# Side-chain changes in an antibody Fv modelled against ribonuclease P protein

The surface covered by the starting Fv is a strand and the loop that follows it on the ribonuclease P protein component from Chloroflexota, together with residues near both termini. Computation, not experiment, supplies every structure here and every verdict on whether binding rises, falls or holds.

Target: MEKKFRLRKSKDFLQFRSGRKTYSDQLLRILFRFNCTSFSRVGFSVGKNVGNAVTRNRIKRRLREIVVLSDLLSSFQGDLIIIAKPNSGKSSFDDIRNSLISLVKRI

Starting Fv: VH: QVQLQQPGAELVKPGASVRLSCKASGYTFTKYAMYWVRQRPGQGLQSIGGILPKIGETNFNERFKTKATLTVDKSSSIAYLQLNSLTSEDSAVYYCTRMKKTEYGYTLAYWGQGTLVTVSA VL: DIQMTQTTSSLSASLGDRVTISCRASQDIDGNVNWYQQKPDGTVKLLIYYASSLASGVSSRFSGSGSGTDYSLTIKNLEQEDIATYFCQQDGSDPMTFGGGTKLEIK

The two are predicted to dock like this:
Amino acid sequence: MEKKFRLRKSKDFLQFRSGRKTYSDQLLRILFRFNCTSFSRVGFSVGKNVGNAVTRNRIKRRLREIVVLSDLLSSFQGDLIIIAKPNSGKSSFDDIRNSLISLVKRI
Amino acid sequence: QVQLQQPGAELVKPGASVRLSCKASGYTFTKYAMYWVRQRPGQGLQSIGGILPKIGETNFNERFKTKATLTVDKSSSIAYLQLNSLTSEDSAVYYCTRMKKTEYGYTLAYWGQGTLVTVSA
Amino acid sequence: DIQMTQTTSSLSASLGDRVTISCRASQDIDGNVNWYQQKPDGTVKLLIYYASSLASGVSSRFSGSGSGTDYSLTIKNLEQEDIATYFCQQDGSDPMTFGGGTKLEIK
Repeated sequence: MEKKFRLRKSKDFLQFRSGRKTYSDQLLRILFRFNCTSFSRVGFSVGKNVGNAVTRNRIKRRLREIVVLSDLLSSFQGDLIIIAKPNSGKSSFDDIRNSLISLVKRI
Repeated sequence: QVQLQQPGAELVKPGASVRLSCKASGYTFTKYAMYWVRQRPGQGLQSIGGILPKIGETNFNERFKTKATLTVDKSSSIAYLQLNSLTSEDSAVYYCTRMKKTEYGYTLAYWGQGTLVTVSA
Repeated sequence: DIQMTQTTSSLSASLGDRVTISCRASQDIDGNVNWYQQKPDGTVKLLIYYASSLASGVSSRFSGSGSGTDYSLTIKNLEQEDIATYFCQQDGSDPMTFGGGTKLEIK
């Protein structure tokens, strides 16, 4: 995934402290902000509450893979932060994928 | 075919507010963002901001944050731009425009004919 | 905000000529530039998106080029209906911003 489609810098995440929409289920939480650019961006937040470093890296890889394979950035216009909840550390790839797709459909 | 219908003109007094309409047809209104752009006499285009009709989320050019309010009526497929505390500097043509999906994302491909707002002292 | 500058505010040319309209961004915008035609009656039409891609239904007499901060629109074989004001616009960064426009007249 090209760097221009990524929210990577601390200032990118700070924008989400206000003026955002939030959607959640048992596995994930998403934060969404409408932007006026021609393309969408995505960031990932997988905290220590999800598991050890191996688990966190696996979940982050799965989320990135779902974004690419589902062409997720073309289904909304804006900036999206995907936050993994603790239950995602024990969940299957398909459960995480269905969760993310379902949450993004709400945008 | 996508159509964005705007009234041709509005005459308003300084200090008042006005609400400009943009009636959309030919597509699913809640699927695409609506943007607003203004053009003062003899000048270029200025982006005001946009709204996602489905969820009501907005994004404003900072210079218009207190001047403008964006809303929609989903059942009627109408987008609204409200302008507050009007001065002669607000006299302009106001366009609504809708994104079209491209291979690179989205671009402003569909435009209304514009509403001429005249703020007369 | 990214400033888009069209230093030529008006341009006169003859039927059949080739003209080039320039646009400069205040920072690198990675090809995220669109071009619009505004006819004298106020009608606005997208001509070029993403620096060089021709919009649907637009004559191949129009072309766009450029990279980094410097972009241009070329109109070849000028026709009477090309009398208009031409605007560049960036959509790589919020807020979207437009150039001041270049008015094309046929002498």

Numbering is sequential along each chain, and binder residues are marked heavy or light. Heavy A33, Y35, L52, E57 and N59 gather around target F34, while light N32, D91, D94 and M96 meet the loop from target N35 to S38. Each mutant is built on and compared with the reference, the best design so far.

## 1. Heavy I55Y + G105T, light D91S + D94Q

This mutant scores far below the reference. In the reference, heavy I55 lies against target F32 and I107, heavy G105 grazes target S38, and light D91 and D94 hydrogen-bond to the loop backbone. The mutant cannot be placed reliably, so no single change can be blamed.

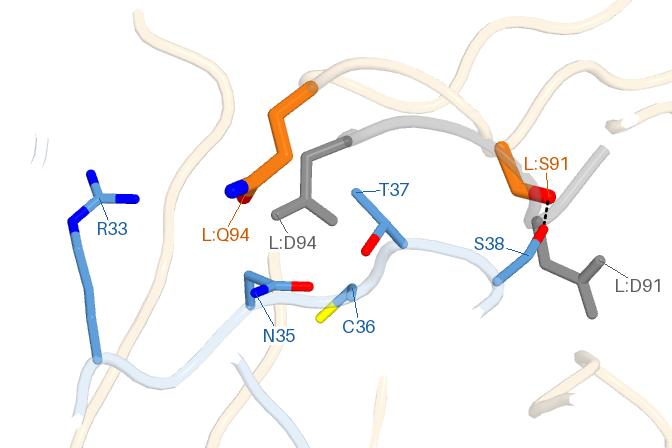
Light D91S + D94Q beside target N35 to S38, with old side chains gray, new ones orange and target residues blue. Here and below, any dashes link polar atoms that lie close in one sampled model; only those that persist from model to model count as bonds in the text.

## 2. Heavy G50L

The modelled interaction gets much weaker. Heavy G50, in CDR-H2, just reaches target F34, and leucine leaves the binding geometry uncertain. Glycine probably makes room for the phenyl ring.

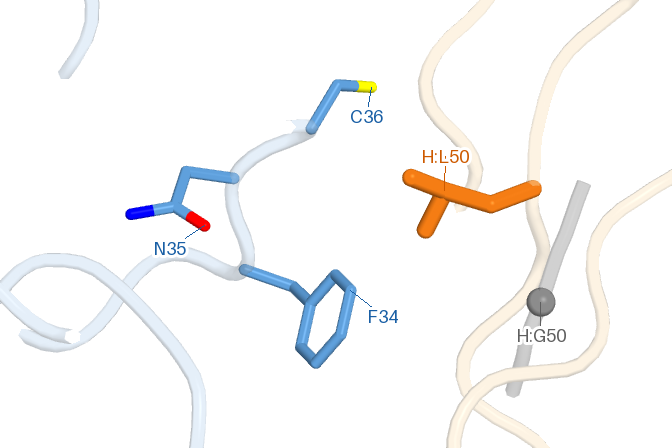
Heavy G50L with target F34, N35 and C36.

## 3. Heavy K54N + E57Q + Y106N, light G92D

Predicted affinity is about unchanged. Heavy N54 loses the lysine's hydrogen bonds to the backbone of target K105 and I107, while heavy Q57 gains bonds to that of target G19 and F34. Heavy N106 keeps its main-chain bond with target S38, and light D92 hardly engages. Gains and losses may cancel, and the reference stays.

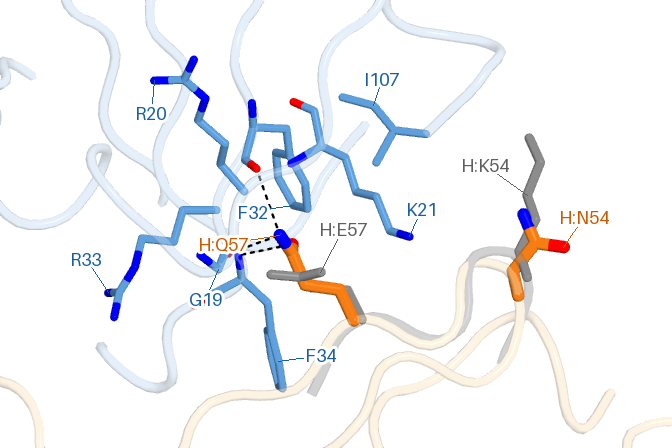
Heavy E57Q + K54N with target G19 to K21, F32 to F34 and I107.

## 4. Heavy E57L

Predicted affinity is much higher, and the mutant becomes the reference. Glutamate at this CDR-H2 position rested against target K21 and F34, and leucine also reaches R20, F32 and R33. Despite the basic neighbours, the site appears to suit a nonpolar group, which can cover aromatic rings and the aliphatic stems of lysine and arginine without burying a charge.

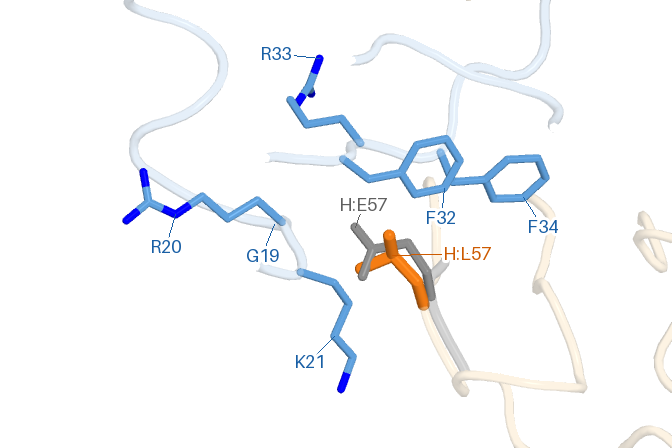
Heavy E57L with target G19 to K21 and F32 to F34.

## 5. Heavy G50R, light D94Y

The pair scores far below the reference. Both original residues sit at the margin of target C36, and the replacements yield no dependable model of the complex. Crowding at heavy 50 would agree with mutant 2, although the tyrosine may contribute.

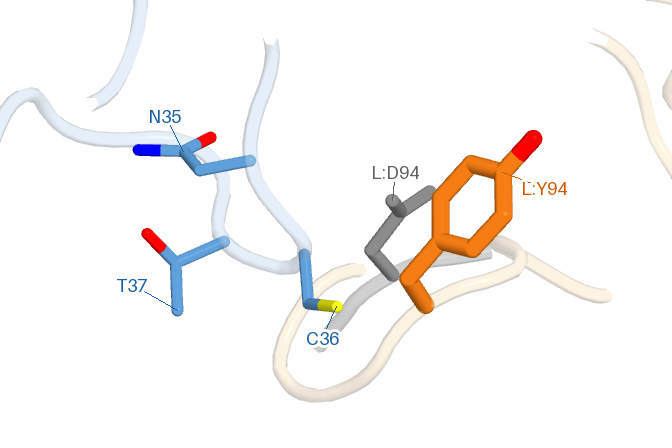
Light D94Y with target N35, C36 and T37.

## 6. Heavy K54N + Y106N

Here the modelled interaction gets weaker. Heavy N54 again gives up the bonds to the target's C-terminal backbone, presumably being too short, and heavy N106 loses the tyrosine's contact with target Q77. In mutant 3, the accompanying changes may have offset this pair.

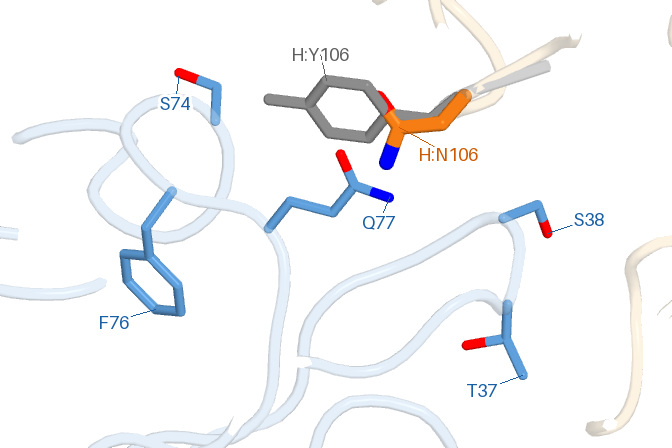
Heavy Y106N with target T37, S38, S74, F76 and Q77.

## 7. Heavy L57Y + Y106N

Predicted affinity is far lower. No trustworthy arrangement replaces the fit of heavy L57 against target R20, K21 and F32 to F34. Since mutants 3 and 6 could still be placed with heavy Y106N, the bulky ring at heavy 57 is the likelier cause.

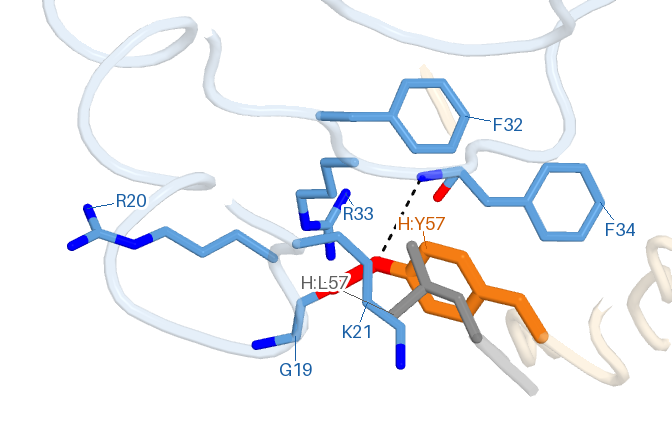
Heavy L57Y with target G19 to K21 and F32 to F34.

## 8. Light G92Y + D94S

This CDR-L3 pair scores above the reference and is carried forward. Light Y92 lies against target F39, which glycine only brushed, while light S94 remains as peripheral as the aspartate had become. The aromatic contact is a plausible source of the gain, but neither change is tested alone.

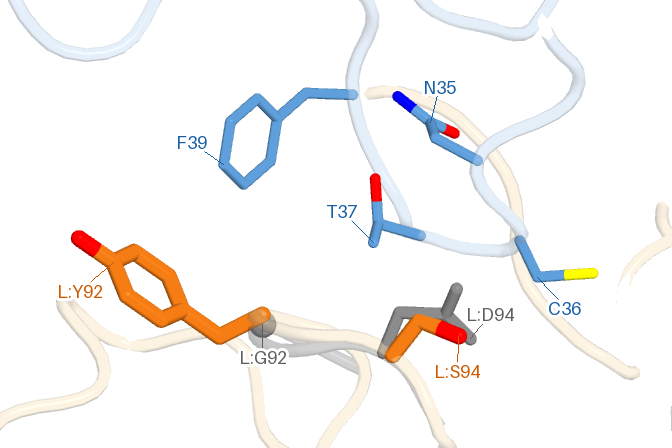
Light G92Y + D94S with target N35, C36, T37 and F39.

## 9. Heavy G56D, light V33L

The modelled interaction gets stronger, and both changes are kept. Neither position makes lasting contact with the target, before or after. The backbone of neighbouring heavy I55 gains a hydrogen bond to target K21, so the effect may be indirect, through the shape of CDR-H2.

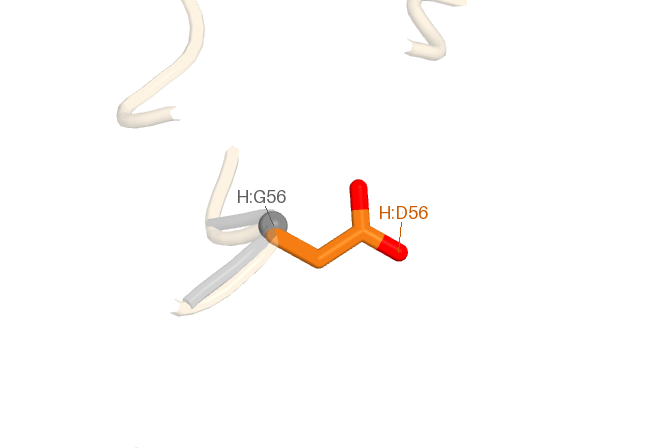
Heavy G56D, with no target residue close enough to be drawn.

## 10. Heavy I55Y, light D91L

Predicted affinity drops far below that of the reference. Heavy Y55 still meets target K21, F32 and I107 but loses the bond to K21. Heavy K54 also loses its bond to target K105, and heavy L57 its contact with target R33. Light L91 preserves the bonds to target S38, which points to the tyrosine displacing CDR-H2.

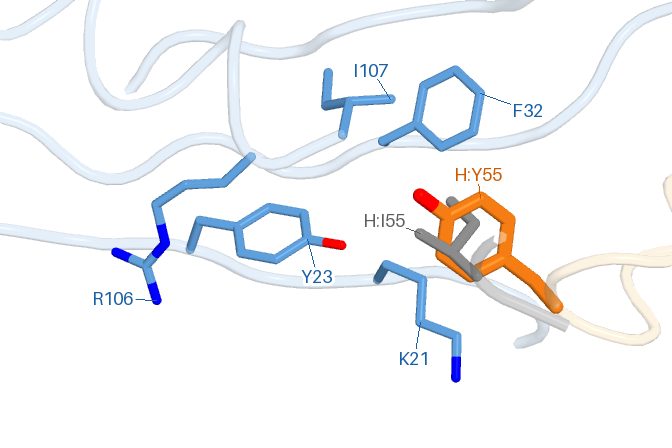
Heavy I55Y with target K21, Y23, F32, R106 and I107.

## 11. Heavy Y106W

The mutant scores level with the reference and is not kept. Tryptophan in CDR-H3 retains the main-chain bond with target S38 and the contact with Q77. It also leans on S38, and heavy K101 settles against target S74, but these additions bring no evident benefit.

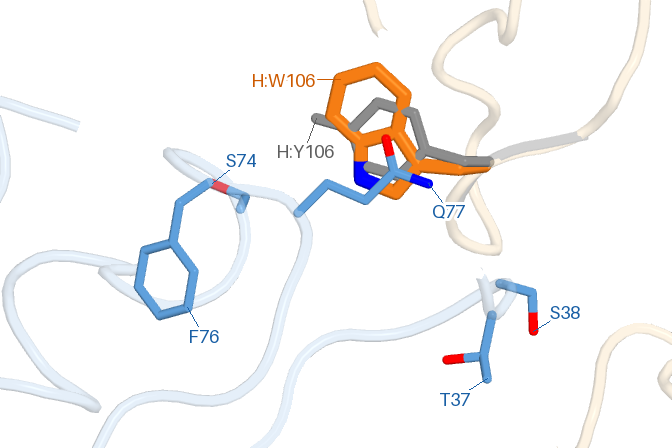
Heavy Y106W with target T37, S38, S74, F76 and Q77.

## 12. Heavy Y35F + T58D + Y104G, light D91V

Together these make the modelled interaction weaker. Heavy F35 still meets target C36, heavy D58 stays marginal, and light V91 keeps the bonds to target S38. Heavy G104 loses a faint contact with S38, heavy Y106 its main-chain bond there, and heavy N59 its contact with C36. Glycine may loosen CDR-H3, though its effect is not isolated.

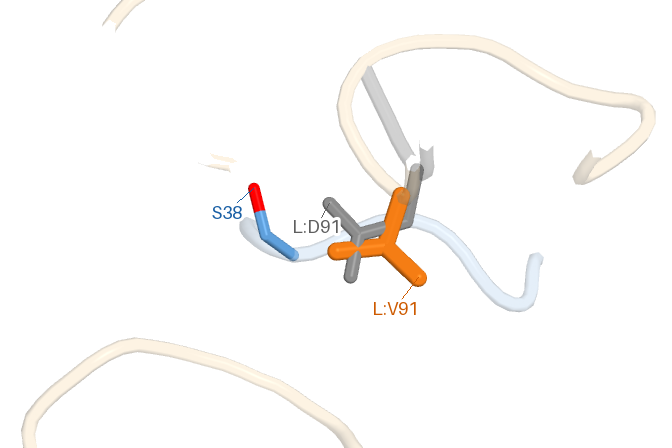
Light D91V with target S38.

## 13. Heavy Y104F + Y106W, light G31N + A55E

Predicted affinity is higher, making this the new reference. Heavy W106 and K101 gain the same contacts as in mutant 11, heavy F104 skims target S38 as tyrosine did, and both light positions stay clear of the target. Tryptophan alone was neutral, so the gain seems to need the other changes, for reasons the contacts do not reveal.

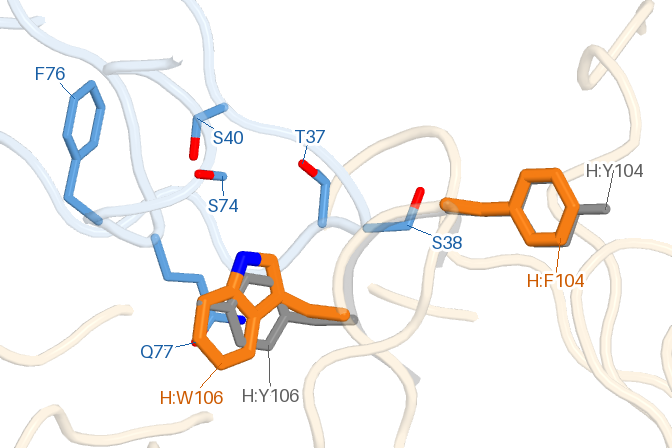
Heavy Y106W + Y104F with target T37, S38, S40, S74, F76 and Q77.

## 14. Heavy M99P + K101L + W106N, light S94I

The modelled interaction becomes far weaker. Heavy L101 cannot make the lysine's hydrogen bonds to target S74, and heavy N106 keeps target Q77 but loses S38. Heavy P99 has little direct contact, yet may distort CDR-H3, since earlier mutants with heavy N106 could keep the S38 bond. New contacts from light I94 to target N35 and T37 do not compensate.

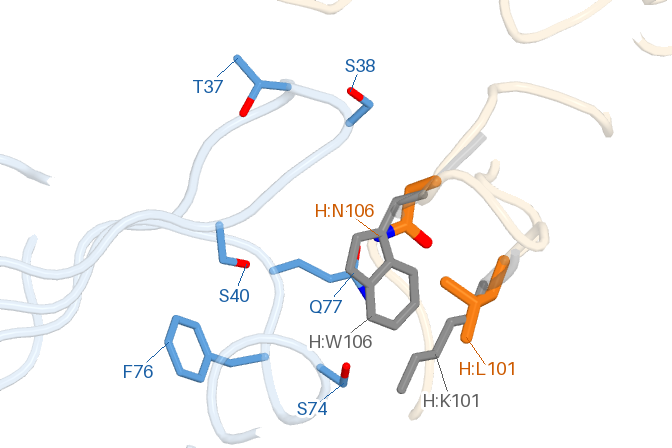
Heavy W106N + K101L with target T37, S38, S40, S74, F76 and Q77.

## 15. Heavy L57I, light N32D + Y92E + S94Y

This combination scores far below the reference. Heavy I57, branched closer to the backbone than leucine, misses target K21 and R33. Light D32 trades a hydrogen bond to target S38 for a salt bridge with K4, which light D30 loses. Light E92 scarcely reaches target F39, while light Y94 meets target C36 and T37 and light M96 loses C36. The damage may well be shared.

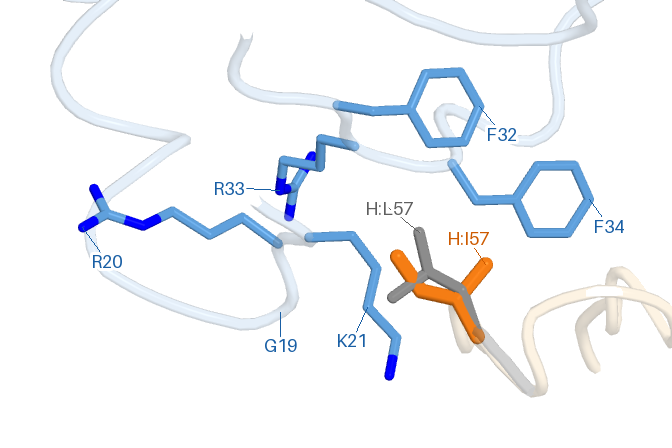
Heavy L57I with target G19 to K21 and F32 to F34.

## What the predictions favor

Mutant 13 is the best design overall, with a confidently modelled interface and predicted affinity far higher than the start. It carries heavy G56D + E57L + Y104F + Y106W and light G31N + V33L + A55E + G92Y + D94S.

Final Fv: VH: QVQLQQPGAELVKPGASVRLSCKASGYTFTKYAMYWVRQRPGQGLQSIGGILPKIDLTNFNERFKTKATLTVDKSSSIAYLQLNSLTSEDSAVYYCTRMKKTEFGWTLAYWGQGTLVTVSA VL: DIQMTQTTSSLSASLGDRVTISCRASQDIDNNLNWYQQKPDGTVKLLIYYASSLESGVSSRFSGSGSGTDYSLTIKNLEQEDIATYFCQQDYSSPMTFGGGTKLEIK

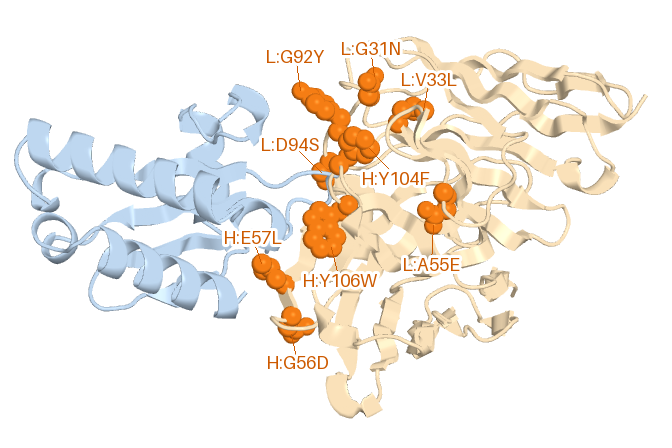
The final complex, with the target pale blue, the binder pale orange and side chains that differ from the start as orange spheres.

The predictions favor a close, nonpolar fit around target F32 and F34, with leucine at heavy 57, the only change to win alone, isoleucine at heavy 55 and glycine at heavy 50. Lysines at heavy 54 and 101 appear suited to reaching the target's C-terminal backbone and S74. Along the loop, the favored design bonds to target S38 through heavy 106 and light 32 and 91, pairs light D30 with target K4, and sets aromatic rings at light 92 against target F39 and at heavy 106 against target Q77.

The clearest thing to avoid is bulk at heavy 50. Tyrosine at heavy 55 or 57, large residues at light 94 and replacement of light D91 appear only in lower-scoring mutants, but always with other changes, so those warnings are more tentative.